# A minibinder against dihydroneopterin triphosphate 2'-epimerase

The starting design is an 82-residue minibinder that lays its second and third helices against dihydroneopterin triphosphate 2'-epimerase from Gammaproteobacteria. Every structure and binding effect described here is computed rather than measured.

Target sequence: MPRLEPGMARIRVKDLRLRTFIGIKEEEILNKQDVLINLTILYPAADAVEVNDIEHALNYRTITKAIIRHVEENRFALLERMTQEILDLVMENPAVRYAEVEVDKPHALRFAESVSITLAGHR

Starting binder: RRRRRFRRFLRLLRDGGGNYELAIIYQALHEAYYDFYKESHEIIFELKRAGAPEEIVKEIYKAFNEVLDALMSVLNQLFDYI

The two are predicted to dock like this:
């Protein structure tokens, strides 16, 4: 995780819970499963702080809506590919300097909270 | 504990003038969803460990996921009212 430098903001989207098809096993093709999505986004925020105007802020709601649509409207075989596709969506916003996406499969292993993949991108 | 945190949360909603009755129901359903998700997966692990026939385990898993799909849909609809 890069340091948070002056003039930069960090937004976290925590535990966005969605249901989708993820995996290659018969049960995973036939049944939706929960995934938890955690985002960290670094972006320049000096203008938004100074002007106090939504037009100068990062529109995390638009980013989140795109992720929800993508995840719910598609099928995924590999957790790595799902995570990369989400990261690509986040990085489409040119204001995003750094992003980190973690996707969890809750209770995919007995006795574990989850199995997860984390991918990151920078500009 | 969890009950004390929940009662504090309710006081904040009531004092804020929001629709706190729907928020209470939403929180209860959300907790029920999470609990059912955990228990359904544990039941599947136990059935497999106990040697239940594979076709029975598949049918039960399908049924659990149909319930989860329905509960998630209700949660999303209720959230939209809030």

Along helix 2, the binder's Y33, Y34 and Y37 cover a patch formed by the target's R17, D34 and P106. Binder residues K38 and H41 lean on target H107, while E42, F45, E46 and R49 gather around target R110 in the same loop.

On helix 3, the binder's N65, L68, D69 and M72 surround target R19, a strand residue. Binder Y61 rests on the target's E27 and N31, and binder K58 forms a salt bridge with target E26.

## Around the target's R17 and R19

The first design is Y34W+K62Q, and checked in silico, it looks like a downgrade. The tryptophan keeps the tyrosine's contact with target R17 and also reaches target P106, while position 62 only grazes target N31 with either side chain. These contacts do not explain the decline, and the starting design remains the current lead.

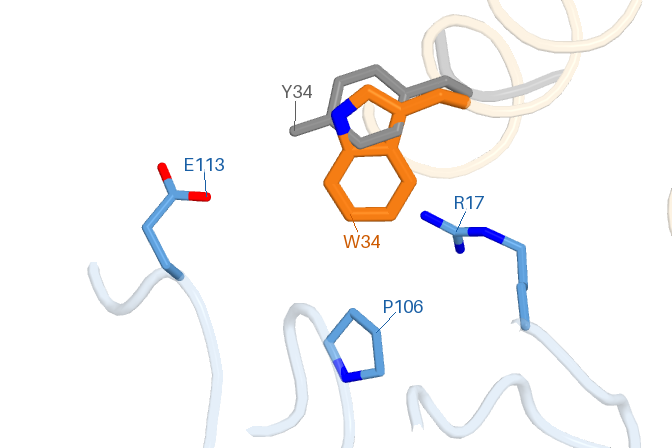
Y34W beside the target's R17, P106 and E113, with the old side chain in gray, the new one in orange and target residues in blue. Only one of the repeated predictions is pictured each time, with dashes for its possible hydrogen bonds; the discussion ignores those that don't recur across predictions.

The model suggests that K58Q+K62N+D69E leaves affinity lower than before. The longer acid at 69 pairs with both R19 and K32 of the target, and binder K48 picks up a salt bridge to target E27. However, position 58 trades its salt bridge with target E26 for a hydrogen bond to target N31, and binder N65 stops resting on that asparagine. The new charge pairs may be worth less than the contacts given up.

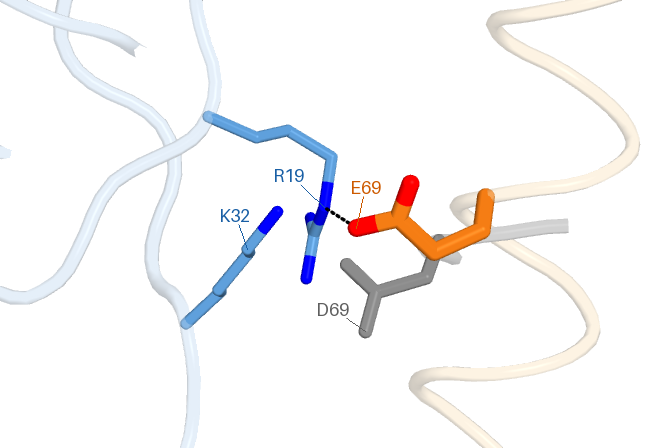
D69E with the target's R19 and K32.

Relative to the current lead, K58E+D69E is predicted to bind worse. Binder E69 again bridges the target's R19 and K32, but reversing the charge at 58 breaks the link to target E26. Both this design and the previous one remove K58 and lengthen D69, so either change could be responsible.

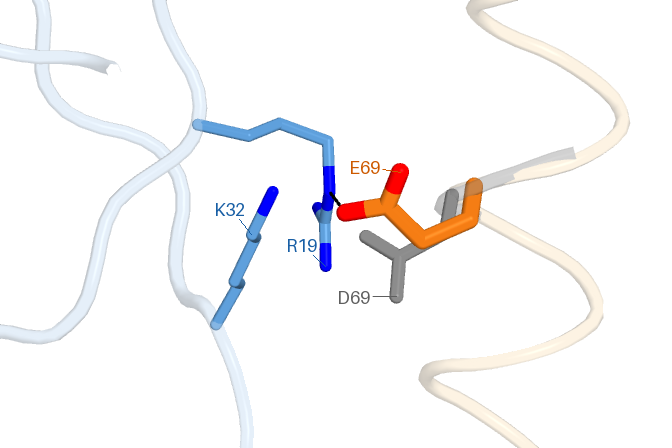
D69E in this design, alongside target residues R19 and K32.

The Y33Q+E46Y+N65Q combination sharply reduces predicted affinity. The binder can no longer be placed reliably, so its new contacts are unknown. In the current lead, Y33 lies against target R17 and hydrogen-bonds to target D34, E46 pairs with target R110, and N65 hydrogen-bonds to target R19. Disturbing all these areas together may leave too little to hold the helices in place.

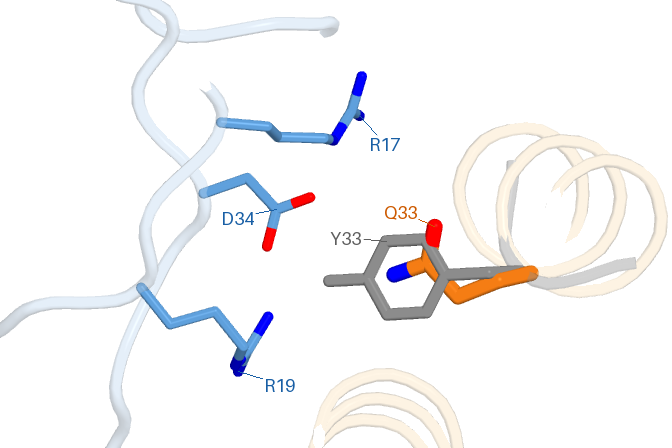
Y33Q laid onto the earlier design's pose, near the target's R17, R19 and D34.

## Helix 2 and the target's H107 and R110 loop

In the predictions, K38R+E42F+E46V performs worse than the current lead. None of the new side chains keeps a lasting hold on the target. Position 38 leaves target H107, the salt bridges from 42 and 46 to target R110 disappear, and binder F45 comes away from that arginine too. Replacing acids with hydrophobic groups seems a poor match for this positively charged spot.

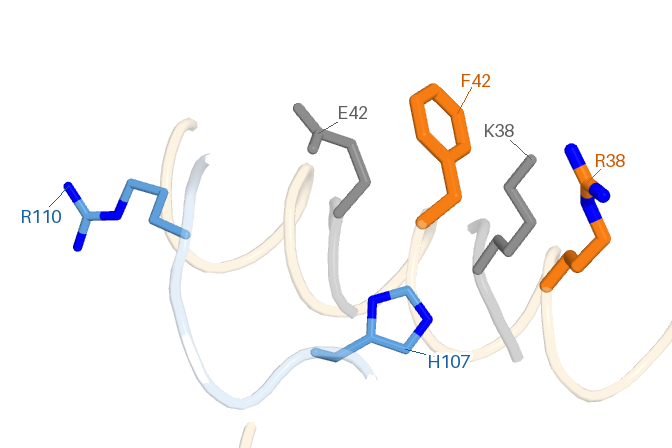
K38R and E42F with the target's H107 and R110.

The F45Y+L68D design is predicted to be a much weaker binder than the current lead, and it yields no trustworthy placement. Previously, F45 lay against target R110 and L68 against target R19. An aspartate near an arginine sounds attractive, but it cannot supply leucine's nonpolar surface and is costly to bury. That is a plausible cause, although L68D is not tested alone.

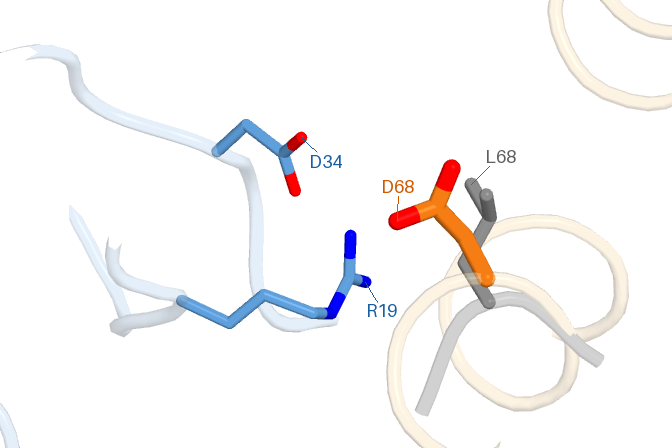
L68D laid onto the earlier design's pose, near the target's R19 and D34.

Checked in silico, F45Y+D69N looks like a downgrade. The tyrosine stays against target R110 and adds a hydrogen bond to the backbone of target H107. At 69, the salt bridge with target R19 becomes a hydrogen bond from a neutral amide, and losing that charge may outweigh anything the new hydroxyl offers.

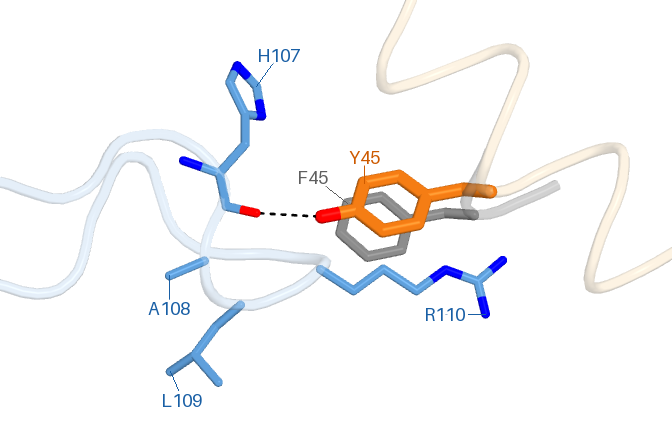
F45Y beside the target's H107, A108, L109 and R110.

The model suggests that Y34I+K38D leaves affinity higher than before. Where lysine simply leaned on target H107, aspartate also forms a hydrogen bond, a natural pairing of a carboxylate with a histidine ring. Isoleucine at 34 only brushes target R17, and binder Y37 slips off target P106. The aspartate is the more obvious explanation, but the pair cannot be separated. Both mutations are carried forward in the current lead.

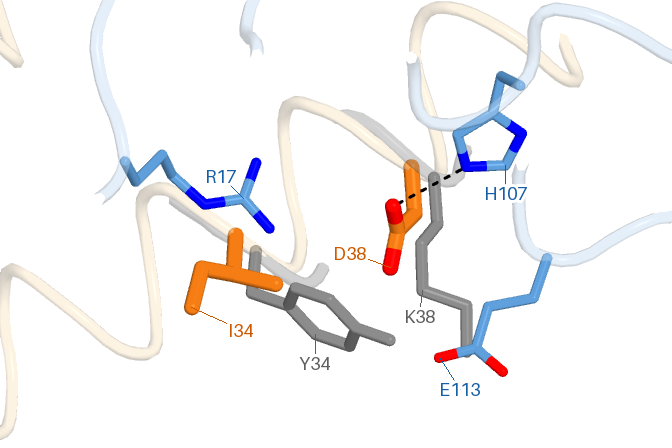
Y34I and K38D with the target's R17, H107 and E113.

Relative to this new lead, E46R+R49M is expected to bind about the same. Position 46 loses its salt bridge to target R110, while position 49 stops holding a positive charge near it. Removing an attraction and a repulsion together may roughly cancel out. Neither mutation is kept.

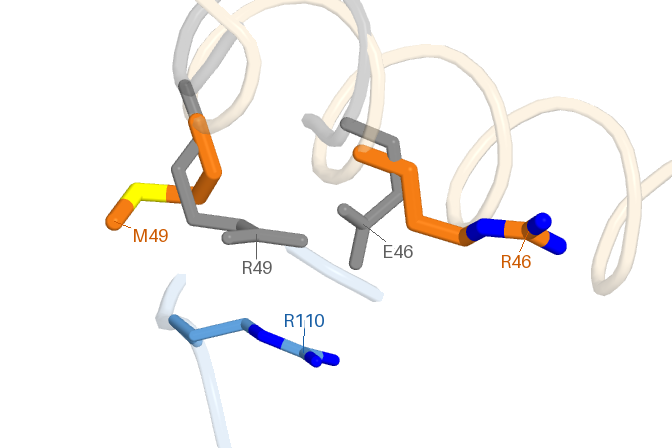
R49M and E46R near the target's R110.

The H41G+E46V pair greatly reduces predicted affinity. Glycine removes the side chain that rested on target H107, and valine gives up the salt bridge with target R110. Since the previous design loses that bridge without a net penalty, suspicion falls mainly on H41G, which could both leave a gap and loosen the helix.

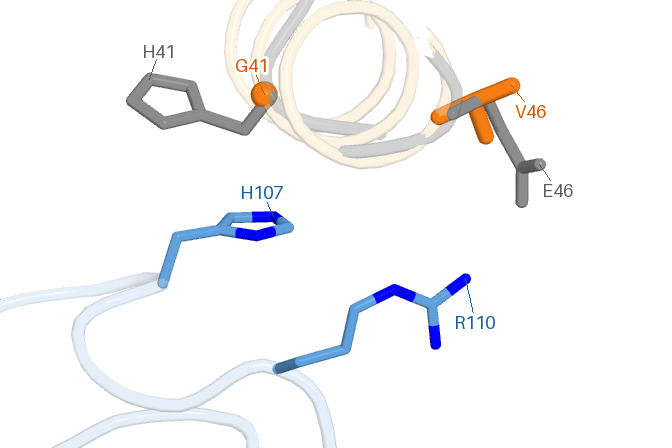
H41G and E46V with the target's H107 and R110.

Against the target, Y37F+F45D+R49D is predicted to perform better than the current lead. R49D turns a repulsion with target R110 into a salt bridge, and D45 keeps contact with the same arginine while adding negative charge nearby. Phenylalanine at 37 gives up a hydrogen bond to the backbone of target D34, but now sits against the target's P106 as well as D34 and H107. Charge matching and ring fit may both contribute, and all three mutations join the current lead.

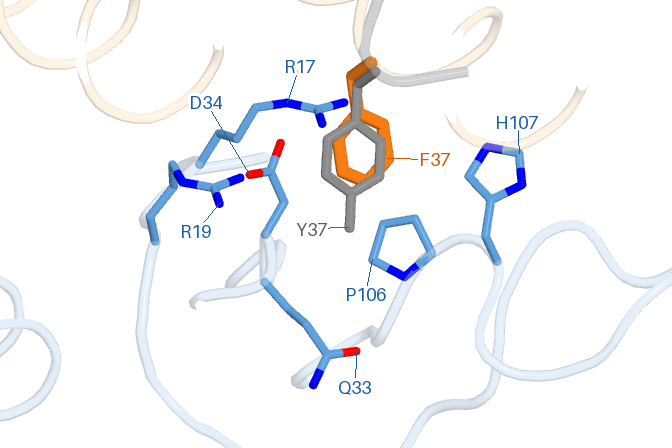
Y37F among the target's R17, R19, Q33, D34, P106 and H107.

## Hydrogen bonds near the target's D34 and K32

The Y33H+N65S+N76H design is no different from the current lead in predicted binding. Histidine at 33 preserves the hydrogen bond to target D34, but loses the tyrosine's packing and its bond to target R19. In return, S65 adds a hydrogen bond to the backbone of target K32, H76 bonds to target E72, and binder M72 reaches target L18. Gains and losses appear to balance, and the lead is unchanged.

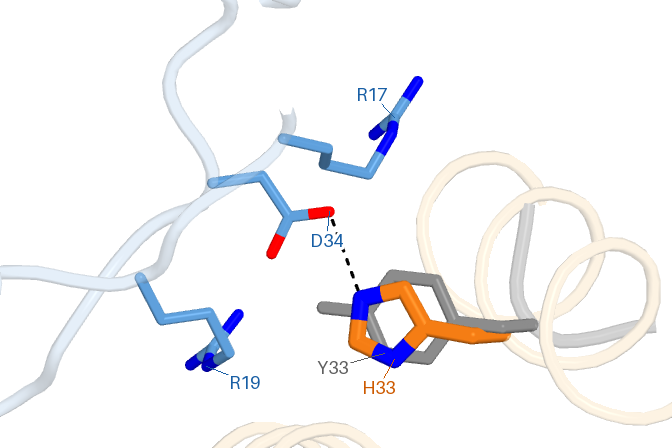
Y33H with the target's R17, R19 and D34.

In silico, N65S+L78I looks like a step down. Serine again keeps the contacts with the target's R19 and N31 and bonds to the backbone of target K32. Position 78 makes no lasting contact before or after. The contacts offer no clear cause, though isoleucine is generally less comfortable in a helix than leucine.

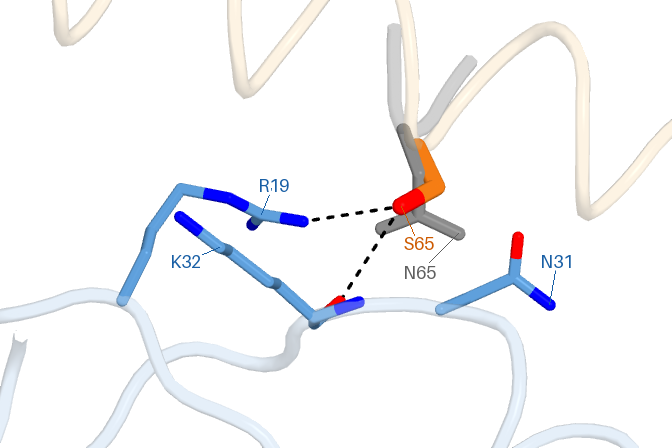
N65S with the target's R19, N31 and K32.

The model suggests that Y33L+K58E leaves affinity far lower than before, with no dependable bound arrangement to inspect. Leucine cannot reproduce the hydrogen bonds from Y33 to the target's R19 and D34, and glutamate at 58 puts an acid where target E26 had a basic partner. The design may therefore lose an anchor on each helix.

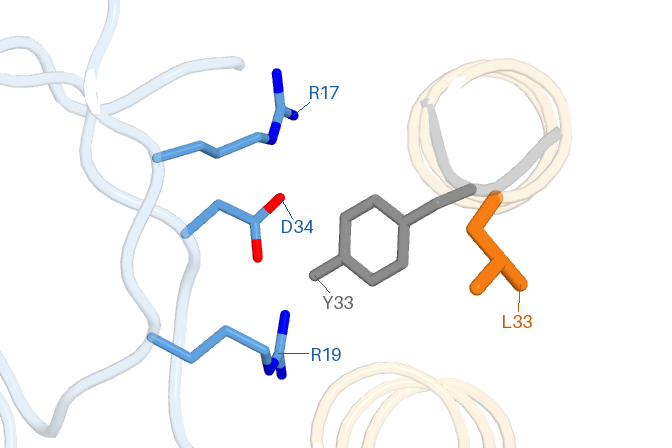
Y33L laid onto the earlier design's pose, beside the target's R17, R19 and D34.

## Across both helices, from target R110 to target R19

Relative to the current lead, D45Y+F79Y is predicted to bind about the same and is not kept. Tyrosine at 45 lies against target R110 and hydrogen-bonds to the backbone of target H107, while binder E42 regains a salt bridge to target R110. Position 79 stays out of the interface. Position 45 thus seems able to take either a small acid or an aromatic ring.

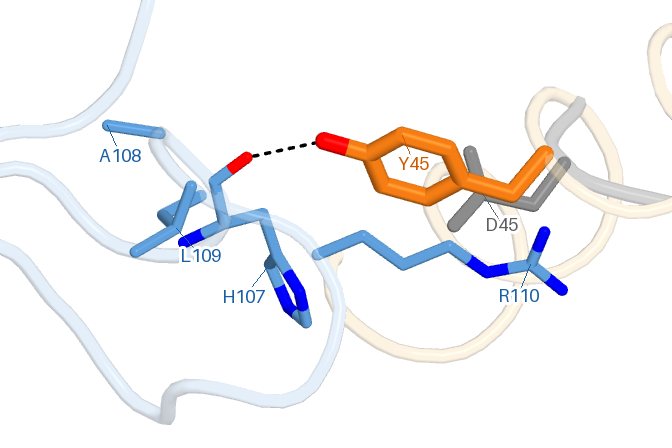
D45Y beside the target's H107, A108, L109 and R110.

The D38S+H41S+D69E combination strongly reduces computed affinity. Serine at 38 still hydrogen-bonds to target H107, serine at 41 still touches it, and E69 pairs with the target's R19 and K32, although binder I34 leaves target R17. So much survives that the contacts hardly explain the size of the drop. Perhaps small, neutral serines hold the target histidine less snugly than an acid and a ring do.

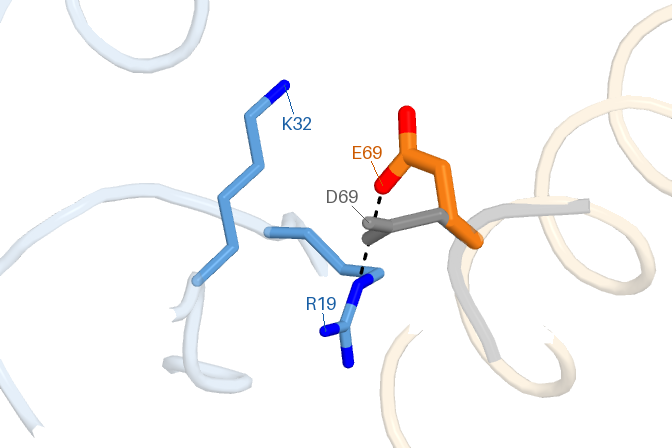
D69E next to the target's R19 and K32.

In the predictions, D45Y+D69V performs far worse than the current lead. Y45 hydrogen-bonds to the target backbone at H107, A108 and R110, but valine at 69 loses the salt bridge and scarcely reaches target R19. Binder L68 also leaves that arginine, and binder Y33 lifts off target R17. Because D45Y is tolerated alongside F79Y, the missing acid at 69 is the likely cause.

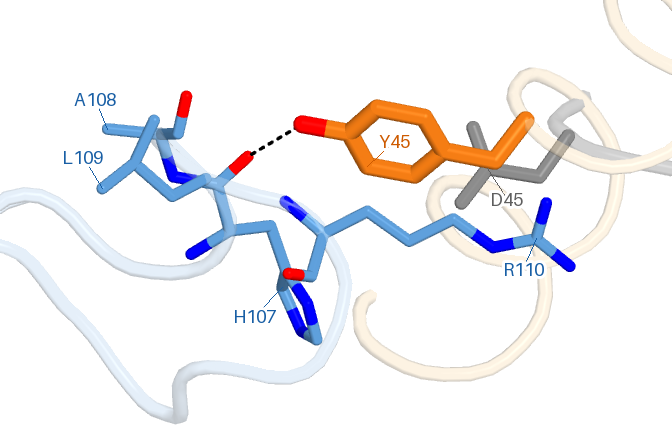
D45Y in this design, with target residues H107, A108, L109 and R110.

The F37Y+Y61Q design is modelled as a weaker binder than the current lead. Restoring tyrosine at 37 recovers the hydrogen bond to the backbone of target D34 but loses the contact with target P106. Glutamine at 61 only skims the target's E27 and N31, which the aromatic ring used to cover, and binder L68 loses touch with target R19. Poorer packing from either mutation could account for the result.

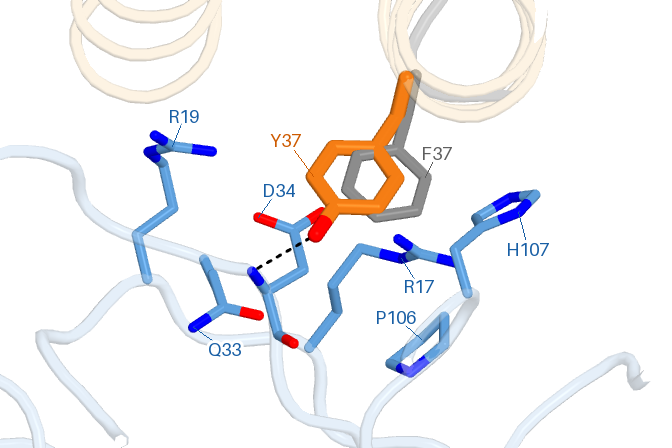
F37Y among the target's R17, R19, Q33, D34, P106 and H107.

Checked in silico, D38G+N65E looks like a major downgrade. Glutamate at 65 turns a hydrogen bond with target R19 into a salt bridge, but glycine at 38 gives up the hydrogen bond to target H107. The binder's I34 and L68 also come away from the target's R17 and R19, respectively. As at position 41, a glycine may cost both a contact and some helix stability, though E65 could share the blame.

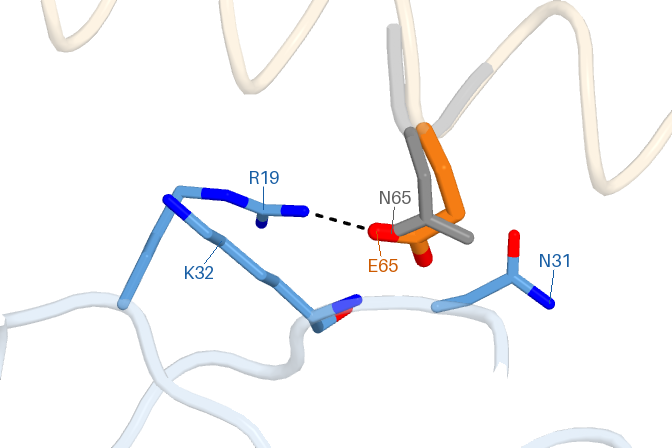
N65E with the target's R19, N31 and K32.

## The whole interface

The best design overall carries Y34I+K38D and Y37F+F45D+R49D, all on helix 2. It is predicted to bind far better than the starting design, and its interface is modelled with confidence.

Final binder: RRRRRFRRFLRLLRDGGGNYELAIIYQALHEAYIDFFDESHEIIDELKDAGAPEEIVKEIYKAFNEVLDALMSVLNQLFDYI

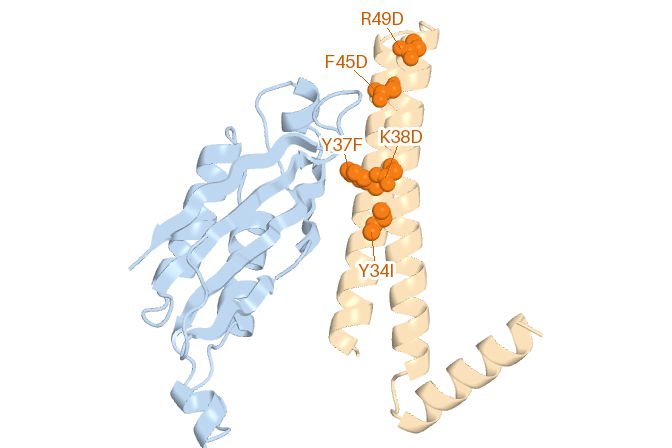
The final complex, with the target in pale blue, the binder in pale orange and the side chains that differ from the start as orange spheres.

The predictions favor an acidic face on helix 2 opposite the target's H107 and R110 loop. Binder D38 hydrogen-bonds to the histidine, H41 rests against it, and D49 pairs with the arginine, while position 45 accepts aspartate or tyrosine. Nearer the target's strands, the favored binder has isoleucine at 34, phenylalanine at 37 and a hydrogen-bonding ring at 33. That ring is tyrosine, with histidine tolerated in the company of other mutations.

On helix 3, the predictions favor the original residues: aspartate at 69, leucine at 68 and a compact polar side chain at 65 around target R19, an aromatic ring at 61 over the target's E27 and N31, and lysine at 58 opposite target E26. Every design that replaces D69 fares worse, even with glutamate.

They disfavor designs that shrink binder positions 38 or 41 to glycine or serine, put a charge at 68, or swap the acids near target R110 for hydrophobic residues. These preferences are inferred from mutations made in groups, but one lesson recurs: an added hydrogen bond or salt bridge often fails to improve predicted binding when existing packing or charge pairing is lost along the way.